# Design review: a minibinder against a TusA family sulfurtransferase

The starting design is a helical minibinder of 89 residues with no reliably predicted position on its target, a sulfurtransferase TusA family protein from Actinomycetes. The target sequence shown may be one domain of that protein.

Target sequence: MATPTRYRLDVLGHPCPFPLVEAAVALEQLEAGDELAIAFDCPEATRSLPAWAHTQGHEVTALDHRDGSWTITLRKA

Starting design: SLEYLKKVSEGLIEVLEKVDKDEITAEEAFEDVKEIVKDVVKVSGPAKIVFEQLEFAVKNKNVSKELKKRSFMIILKILIDDLQKEINQ

This is the structural model for those sequences.
């Protein structure tokens, strides 16, 4: 019944720690089961976003890398 | 121990309140947080990673004091919440 809604957050060009800050603010506004795809190019966020998601119980459903940028997809618990 | 993590959490909340009220700067708060969590970051990889983001926030010289304060507070709130959730695992 519940079909997850997928949202996008574009934080390319934002230095650390802003990808984490913006992801946390955005995800707070979503419903459980929704997904957030985050495009970032701060390398430290490849560690901080999964670490934060794991501790919160969110699922990392994808992490794609493209020449100096990444897209991570989180499913809100 | 649970009592220890509660003490750490309470200490971090006090720092958050002081920053919110402009009683200390983000830079001063970072030094307090570092001391409060020094042992937690040795045993919790997630806590260490989020703590390192606080350092990035205070060392960012190209943002206003207000943006620095806001980003520091958001990351500190994340650290507090992460520690509390680790207690419940």
């Amino acid at each position: 019944m519940a079909t997850p809604t997928r949202y996008r957050l574009d934080v390319l060009g934002h230095p650390c720690p802003f990808p984490l800050v913006e992801a946390a603010v955005a995800l707070e506004q979503l419903e459980a089961g929704d997904e957030l795809a985050i495009a970032f190019d701060c390398p430290e966020a490849t560690r901080s976003l999964p670490a934060w998601a794991h501790t919160q119980g969110h699922e990392v459903t994808a992490l794609d890398h493209r020449d100096g940028s990444w897209t991570i997809t989180l499913r809100k618990a | 121990s649970l009592e220890y993590l509660k003490k750490v959490s309470e200490g971090l909340i006090e720092v958050l309140e002081k920053v919110d009220k402009d009683e200390i700067t983000a830079e001063e708060a970072f030094e307090d947080v570092k001391e409060i969590v020094k042992d937690v970051v040795k045993v919790s990889g997630p806590a260490k990673i989020v703590f390192e983001q606080l350092e990035f926030a205070v060392k960012n010289k190209n943002v206003s004091k207000e943006l620095k304060k806001r980003s520091f507070m958001i990351i500190l709130k994340i650290l507090i919440d992460d520690l509390q959730k680790e207690i419940n695992q």

All structures and binding outcomes here are computed predictions, not measurements. Each mutant is made from, and compared with, the working design, meaning the best one up to that point. Mutated positions always belong to the binder.

## A to V at position 57

Changing A to V at position 57, in helix 3, gives a poorer predicted binder. Valine adds a branched hydrophobic group, but neither version settles convincingly on the target, so contacts cannot explain the loss. The starting design stays.

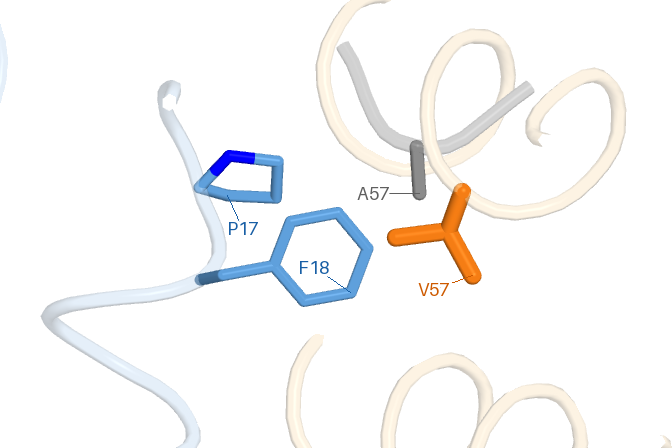
A to V at position 57, with the old side chain in gray, the new one in orange and target residues P17 and F18 in blue. In every panel, a dashed line is a polar contact in that particular model; the text counts only contacts that most of the models share.

## Q to K at position 53

With Q to K at position 53, also in helix 3, the mutant ranks worse and is set aside. A neutral amide becomes a longer, positively charged side chain, and the binder's placement remains uncertain.

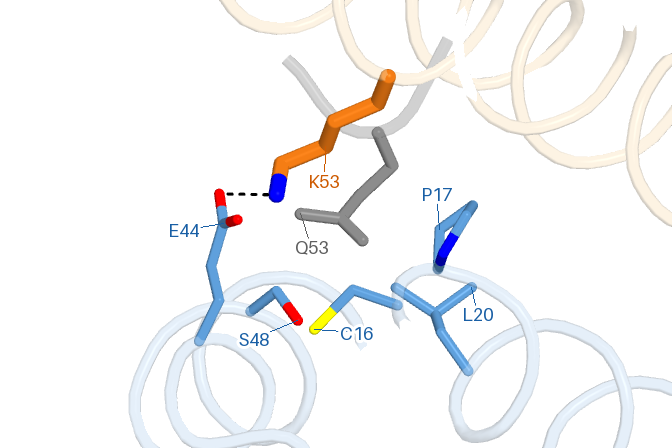
Q to K at position 53, with target C16, P17, L20, E44 and S48.

## Q to F at position 53

Q to F at position 53 is predicted to weaken binding. An aromatic ring does not settle the binder either, leaving no dependable contacts to interpret. Q53 is retained.

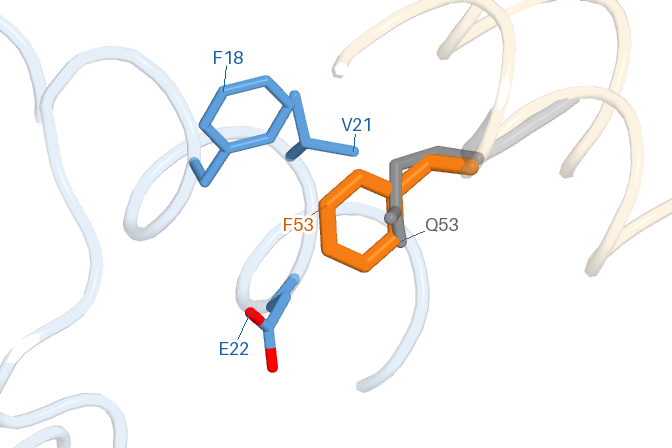
Q to F at position 53, with the old binder laid onto the new pose beside target F18, V21 and E22.

## D to Q at position 82

The mutation D to Q at position 82, in helix 4, brings a large predicted gain. The binder now takes up a well-defined position, with Q82 resting against target T55. Glutamine is longer than aspartate and uncharged, so it may reach the threonine without the cost of drawing a carboxylate out of water. This mutant becomes the working design.

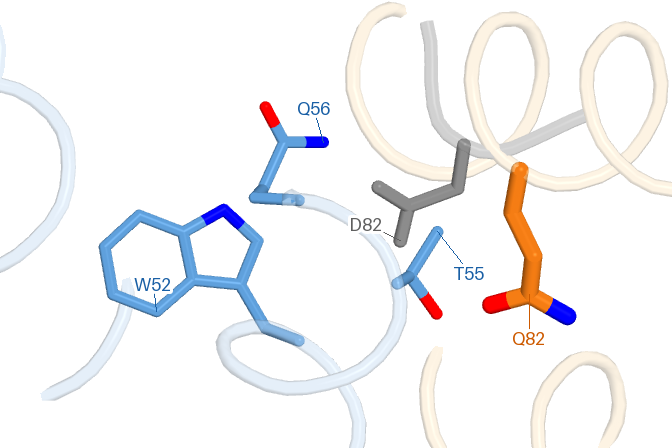
D to Q at position 82, with target W52, T55 and Q56.

## I to E at position 49

Replacing I with E at position 49 makes a far poorer predicted binder. In the working design, this helix 3 isoleucine lies against R47, S48 and A51 on a target helix. With glutamate, the complex is no longer reliably placed. Although target R47 offers an opposite charge, the position seems to depend on a hydrophobic fit, and I49 stays.

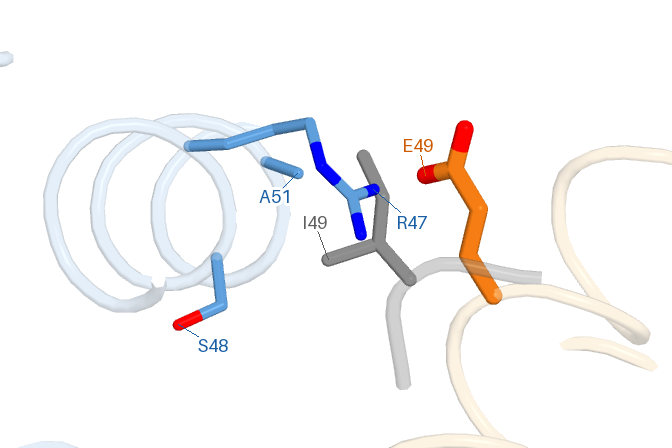
I to E at position 49, with target R47, S48 and A51.

## F to V at position 56

The mutant with F to V at position 56 is predicted to bind much more weakly. Binder F56 extends from helix 3 to cover target C16, P17 and E44, whereas the valine version has no dependable pose. Valine is probably too small to span these loop and helix residues. F56 is kept.

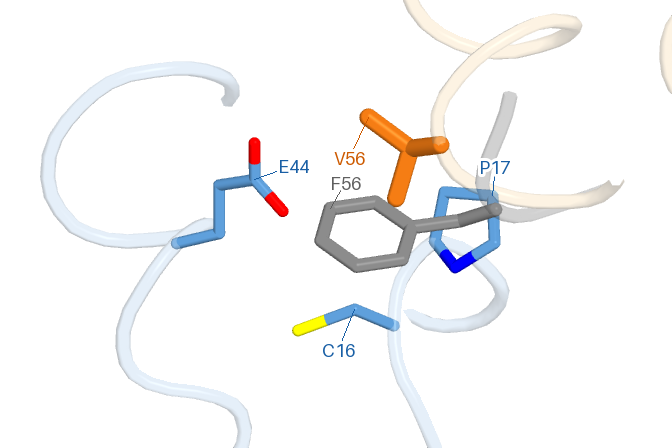
F to V at position 56, with target C16, P17 and E44.

## A to L at position 57

A to L at position 57 ranks better and is carried forward. Alanine meets only target P17, while leucine reaches target F18 too. Fuller coverage of this hydrophobic patch appears to outweigh losing both the salt bridge from binder E52 to target R47 and the contact of binder F56 with target P17. The earlier valine has less reach, but it was also tried before the binder had a defined pose.

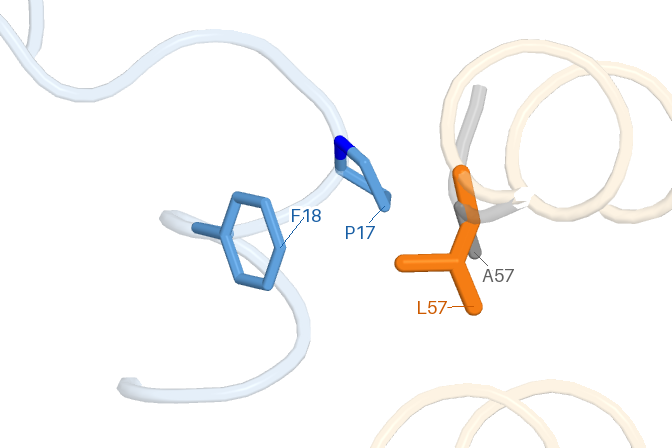
A to L at position 57, with target P17 and F18.

## S to V at position 71 and Q to F at position 82

Together, S to V at position 71 and Q to F at position 82 cause a large predicted loss. On helix 4, V71 keeps serine's contact with target V21 and adds target F18. F82 still touches target T55 but cannot form the hydrogen bond that Q82 makes to it in the working design. Binder L57, I78 and K85 also lose their packing against target F18, L20 and T55, respectively. The missing hydrogen bond is a plausible cause, though this pair cannot isolate it. Neither mutation is kept.

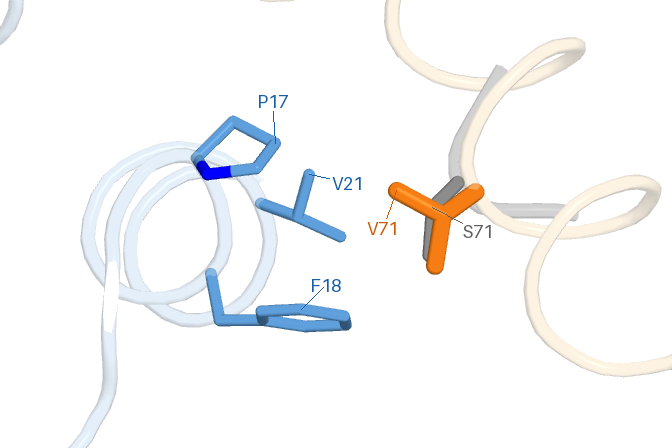
S to V at position 71, with target P17, F18 and V21.

## S to K at position 9 and K to V at position 85

Combining S to K at position 9 with K to V at position 85 yields a better predicted binder. Position 9, in helix 1, makes no lasting target contact in either form. On helix 4, K85 lies against target T55 and hydrogen-bonds to the backbone of target H54 and T55, while V85 keeps only the packing. These contacts do not explain the gain, and neither mutation can be credited alone. Both enter the working design.

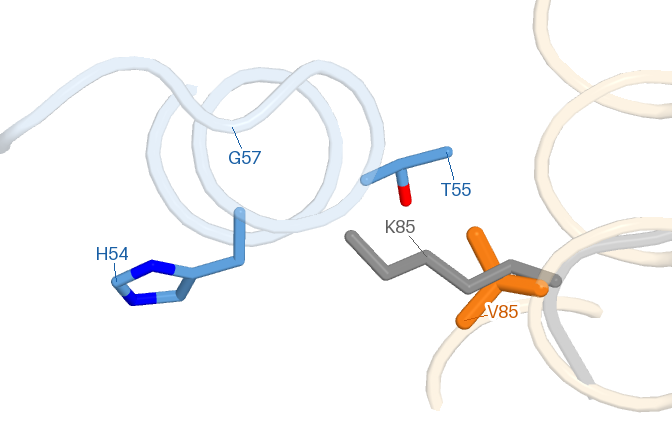
K to V at position 85, with target H54, T55 and G57.

## Q to Y at position 53 and R to I at position 70

The mutant carrying Q to Y at position 53 and R to I at position 70 ranks far worse. Binder Q53 nestles among target P17, L20 and S48, while R70, on helix 4, only grazes target V25. After the mutations, the binder has no clear placement. Crowding by tyrosine is a reasonable guess, but an effect of I70 cannot be excluded. Both are dropped.

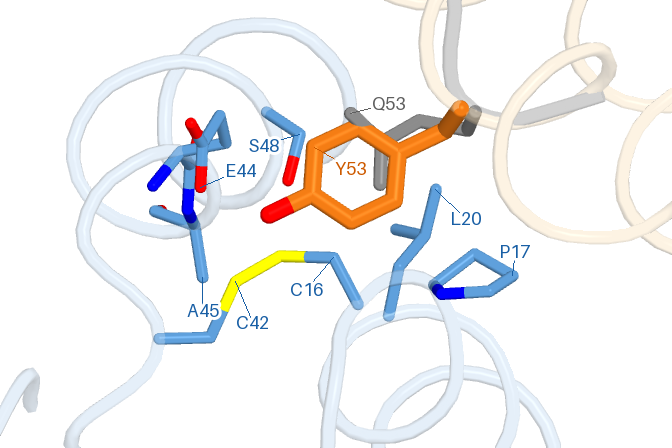
Q to Y at position 53, with the mutant laid onto the earlier design's pose among target residues including P17, L20, E44 and S48.

## Q to N at position 53 and S to V at position 71

Predicted binding is much weaker with Q to N at position 53 and S to V at position 71. The pose that holds binder Q53 against target P17, L20 and S48, and binder S71 against target V21, becomes unreliable. Asparagine shortens the amide's reach and valine replaces a hydroxyl with hydrophobic bulk, but the contacts do not show which matters. The working design is unchanged.

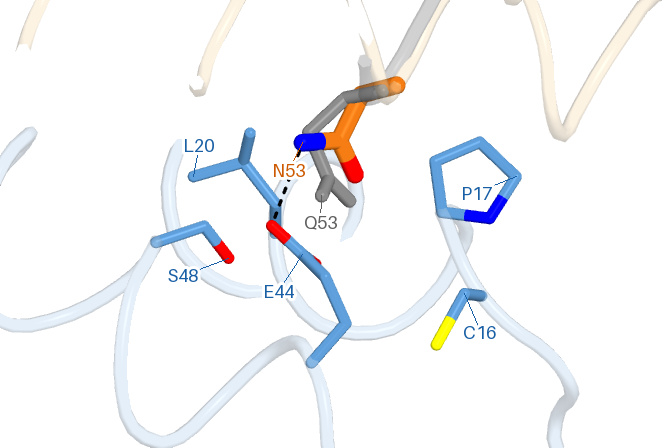
Q to N at position 53, with target C16, P17, L20, E44 and S48.

## Q to R at position 53

Q to R at position 53 produces a large predicted loss. Glutamine's fit among target P17, L20 and S48 gives way to an unsettled complex. Taken with lysine, phenylalanine and tyrosine, this suggests little room here for anything larger than glutamine, which stays.

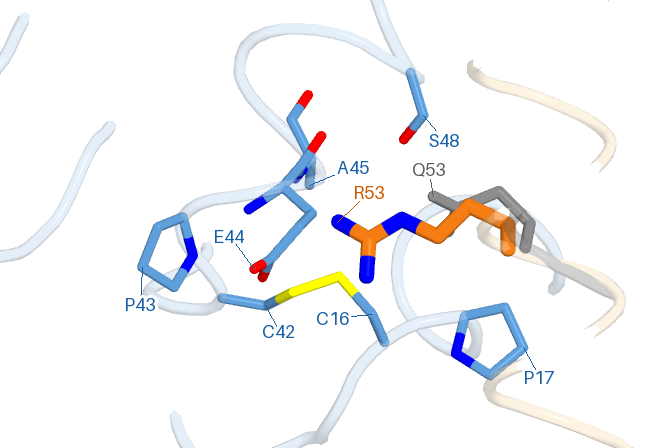
Q to R at position 53, with the mutant laid onto the earlier design's pose among target residues including C16, P17, E44 and S48.

## I to K at position 49

A mutant with I to K at position 49 is a far poorer predicted binder and is not kept. Isoleucine sits on target R47, S48 and A51, but lysine leaves no trustworthy pose. Repulsion from target R47 may contribute, although similar losses with both charges point more toward the missing hydrophobic contact.

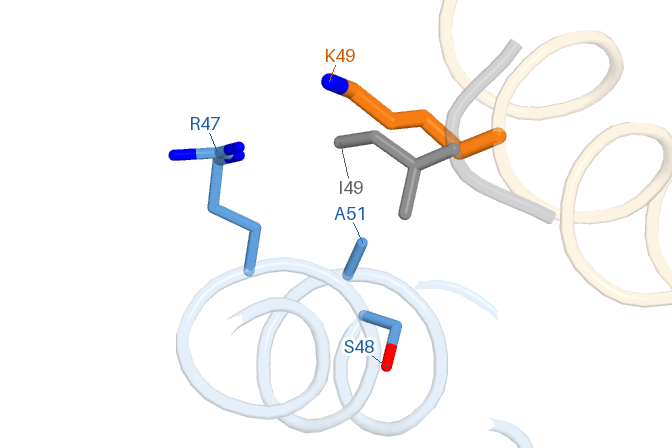
I to K at position 49, with target R47, S48 and A51.

## I to G at position 49 and L to M at position 67

Pairing I to G at position 49 with L to M at position 67 ranks far worse. Glycine gives up the contacts with target R47, S48 and A51, and may also loosen helix 3. On helix 4, methionine merely brushes target F18, where leucine sits firmly. Packing thins at both sites, so either could contribute. Neither mutation goes forward.

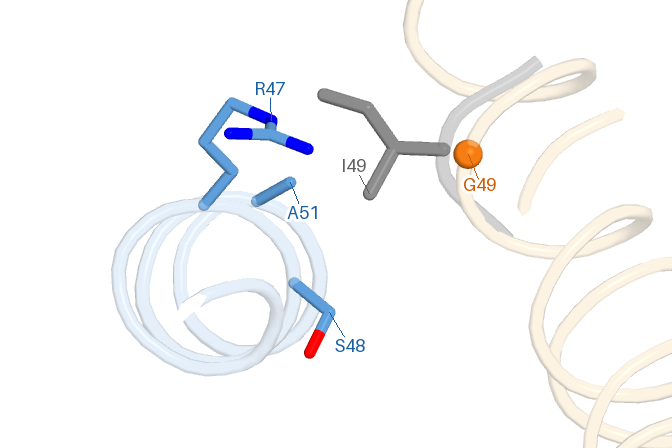
I to G at position 49, with target R47, S48 and A51.

## V to F at position 50

With V to F at position 50, the design is predicted to bind more tightly. This helix 3 valine has no consistent contact with the target, whereas phenylalanine reaches target A51 and W52. The ring likely fills unused space against a nonpolar part of the target helix. F50 joins the working design.

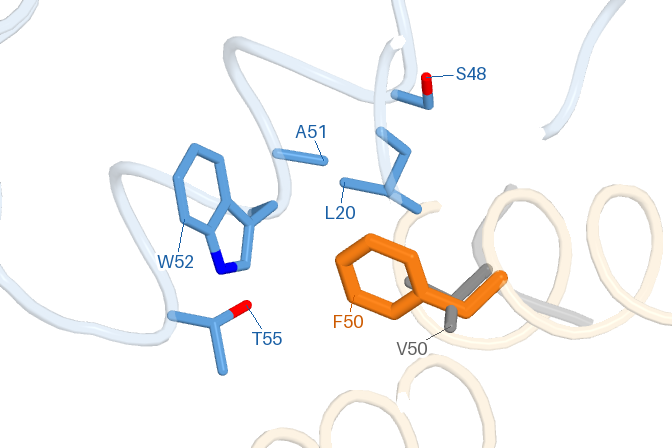
V to F at position 50, with target L20, S48, A51, W52 and T55.

## E to R at position 52 and F to I at position 56

E to R at position 52 with F to I at position 56 leaves predicted binding about the same. On helix 3, E52 only skims target R47, while R52 forms a salt bridge with target E44. I56 preserves phenylalanine's contacts with target C16 and E44, and binder Q53 gains a hydrogen bond to that glutamate. Isoleucine may be large enough where valine is not, or the new polar contacts may offset a loss. The pair is not adopted.

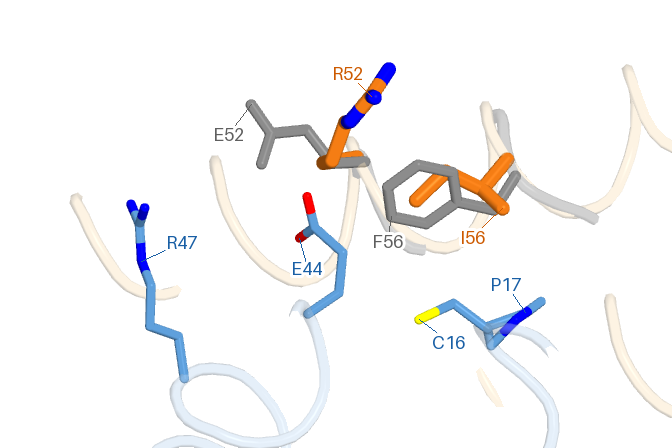
F to I at position 56 and E to R at position 52, with target C16, P17, E44 and R47.

## I to V at position 75

The ranking is essentially unchanged by I to V at position 75, in helix 4. The shorter side chain keeps target P17 but loses target V21, while binder F50 gains contact with target L20. These shifts may balance each other. The working design keeps I75.

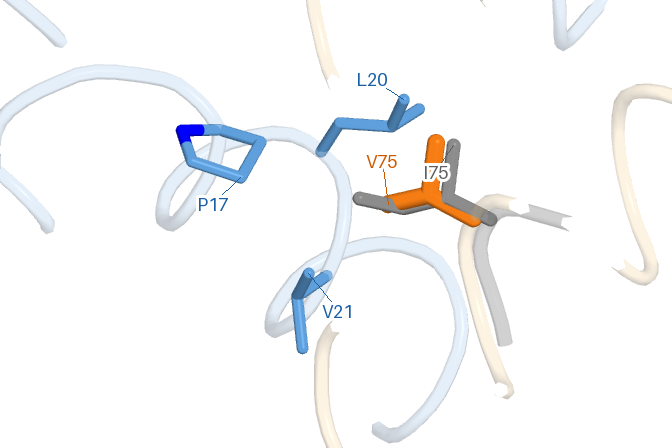
I to V at position 75, with target P17, L20 and V21.

## Q to D at position 53

Q to D at position 53 ranks about level with the working design. Of glutamine's packing against target P17, L20 and S48, aspartate retains P17. It also hydrogen-bonds to target S48, and binder F50 picks up target L20. Those additions may compensate for the reduced packing and for a negative charge close to target E44. Q53 remains.

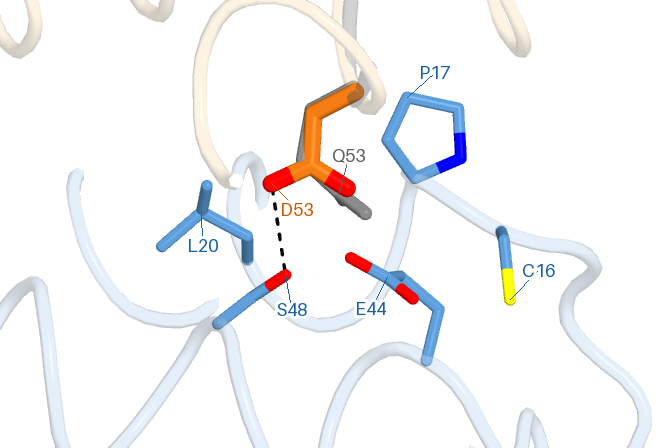
Q to D at position 53, with target C16, P17, L20, E44 and S48.

## S to V at position 71

Alone, S to V at position 71 gives a comparable predicted binder and is not adopted. Valine adds target F18 to serine's contact with target V21, but binder L57 loses its hold on that same ring, an apparently even trade. This hints that F82 and N53 drive the losses in the earlier pairs with V71, although those mutants lack F50 and are not exact comparisons.

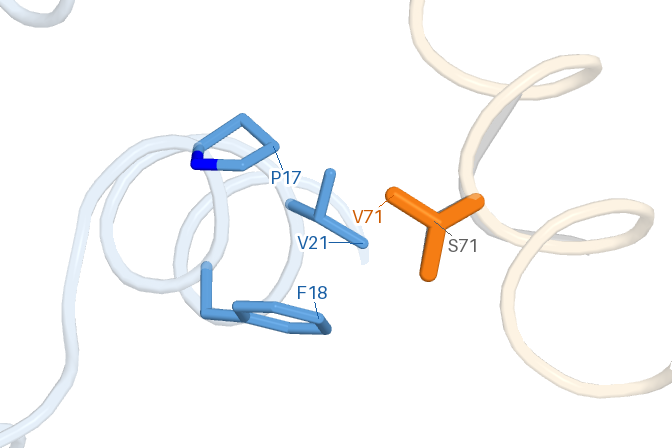
S to V at position 71, with target P17, F18 and V21.

## The final design

The best design overall is the one completed by V to F at position 50. It also carries S to K at position 9, A to L at position 57, D to Q at position 82 and K to V at position 85. It ranks far better than the start, and its interface is confidently predicted.

Final design: SLEYLKKVKEGLIEVLEKVDKDEITAEEAFEDVKEIVKDVVKVSGPAKIFFEQLEFLVKNKNVSKELKKRSFMIILKILIDQLQVEINQ

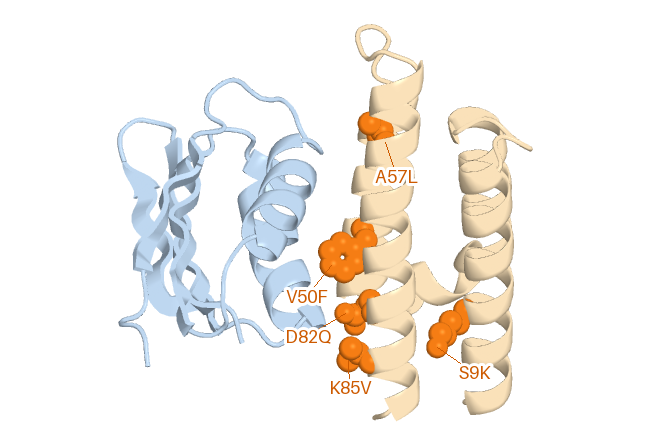
The whole final complex, with the target in pale blue, the binder in pale orange and side chains that differ from the start as orange spheres.

## What this target wants from a binder

The predictions favor a mostly hydrophobic face on binder helices 3 and 4. On helix 3, I49 lies against target R47 and S48, F50 against A51 and W52, F56 against C16 and E44, and L57 against P17 and F18. Nonpolar side chains with enough reach appear to suit all these positions. Isoleucine is tolerated at 56, at least alongside R52.

Binder V63, in a loop, and L67 also meet target F18. Further along helix 4, S71 and I74 touch target V21, I75 touches target P17 and V21, and I78 covers target L20 and W52. Valine at either 71 or 75 makes little predicted difference in the final design.

Polar residues complete the interface. Binder Q82 hydrogen-bonds to target T55 and is strongly favored over aspartate. Binder D81 bonds to target Q56, though its contribution is untested. Position 53, among target P17, L20 and S48, favors a modest polar side chain: glutamine and aspartate rank alike, while asparagine remains doubtful.

The predictions argue against glutamate or lysine at 49, aromatic or long positive side chains at 53, and valine at 56. Glycine at 49 and phenylalanine at 82 are also suspect, though each appears only in a double mutant.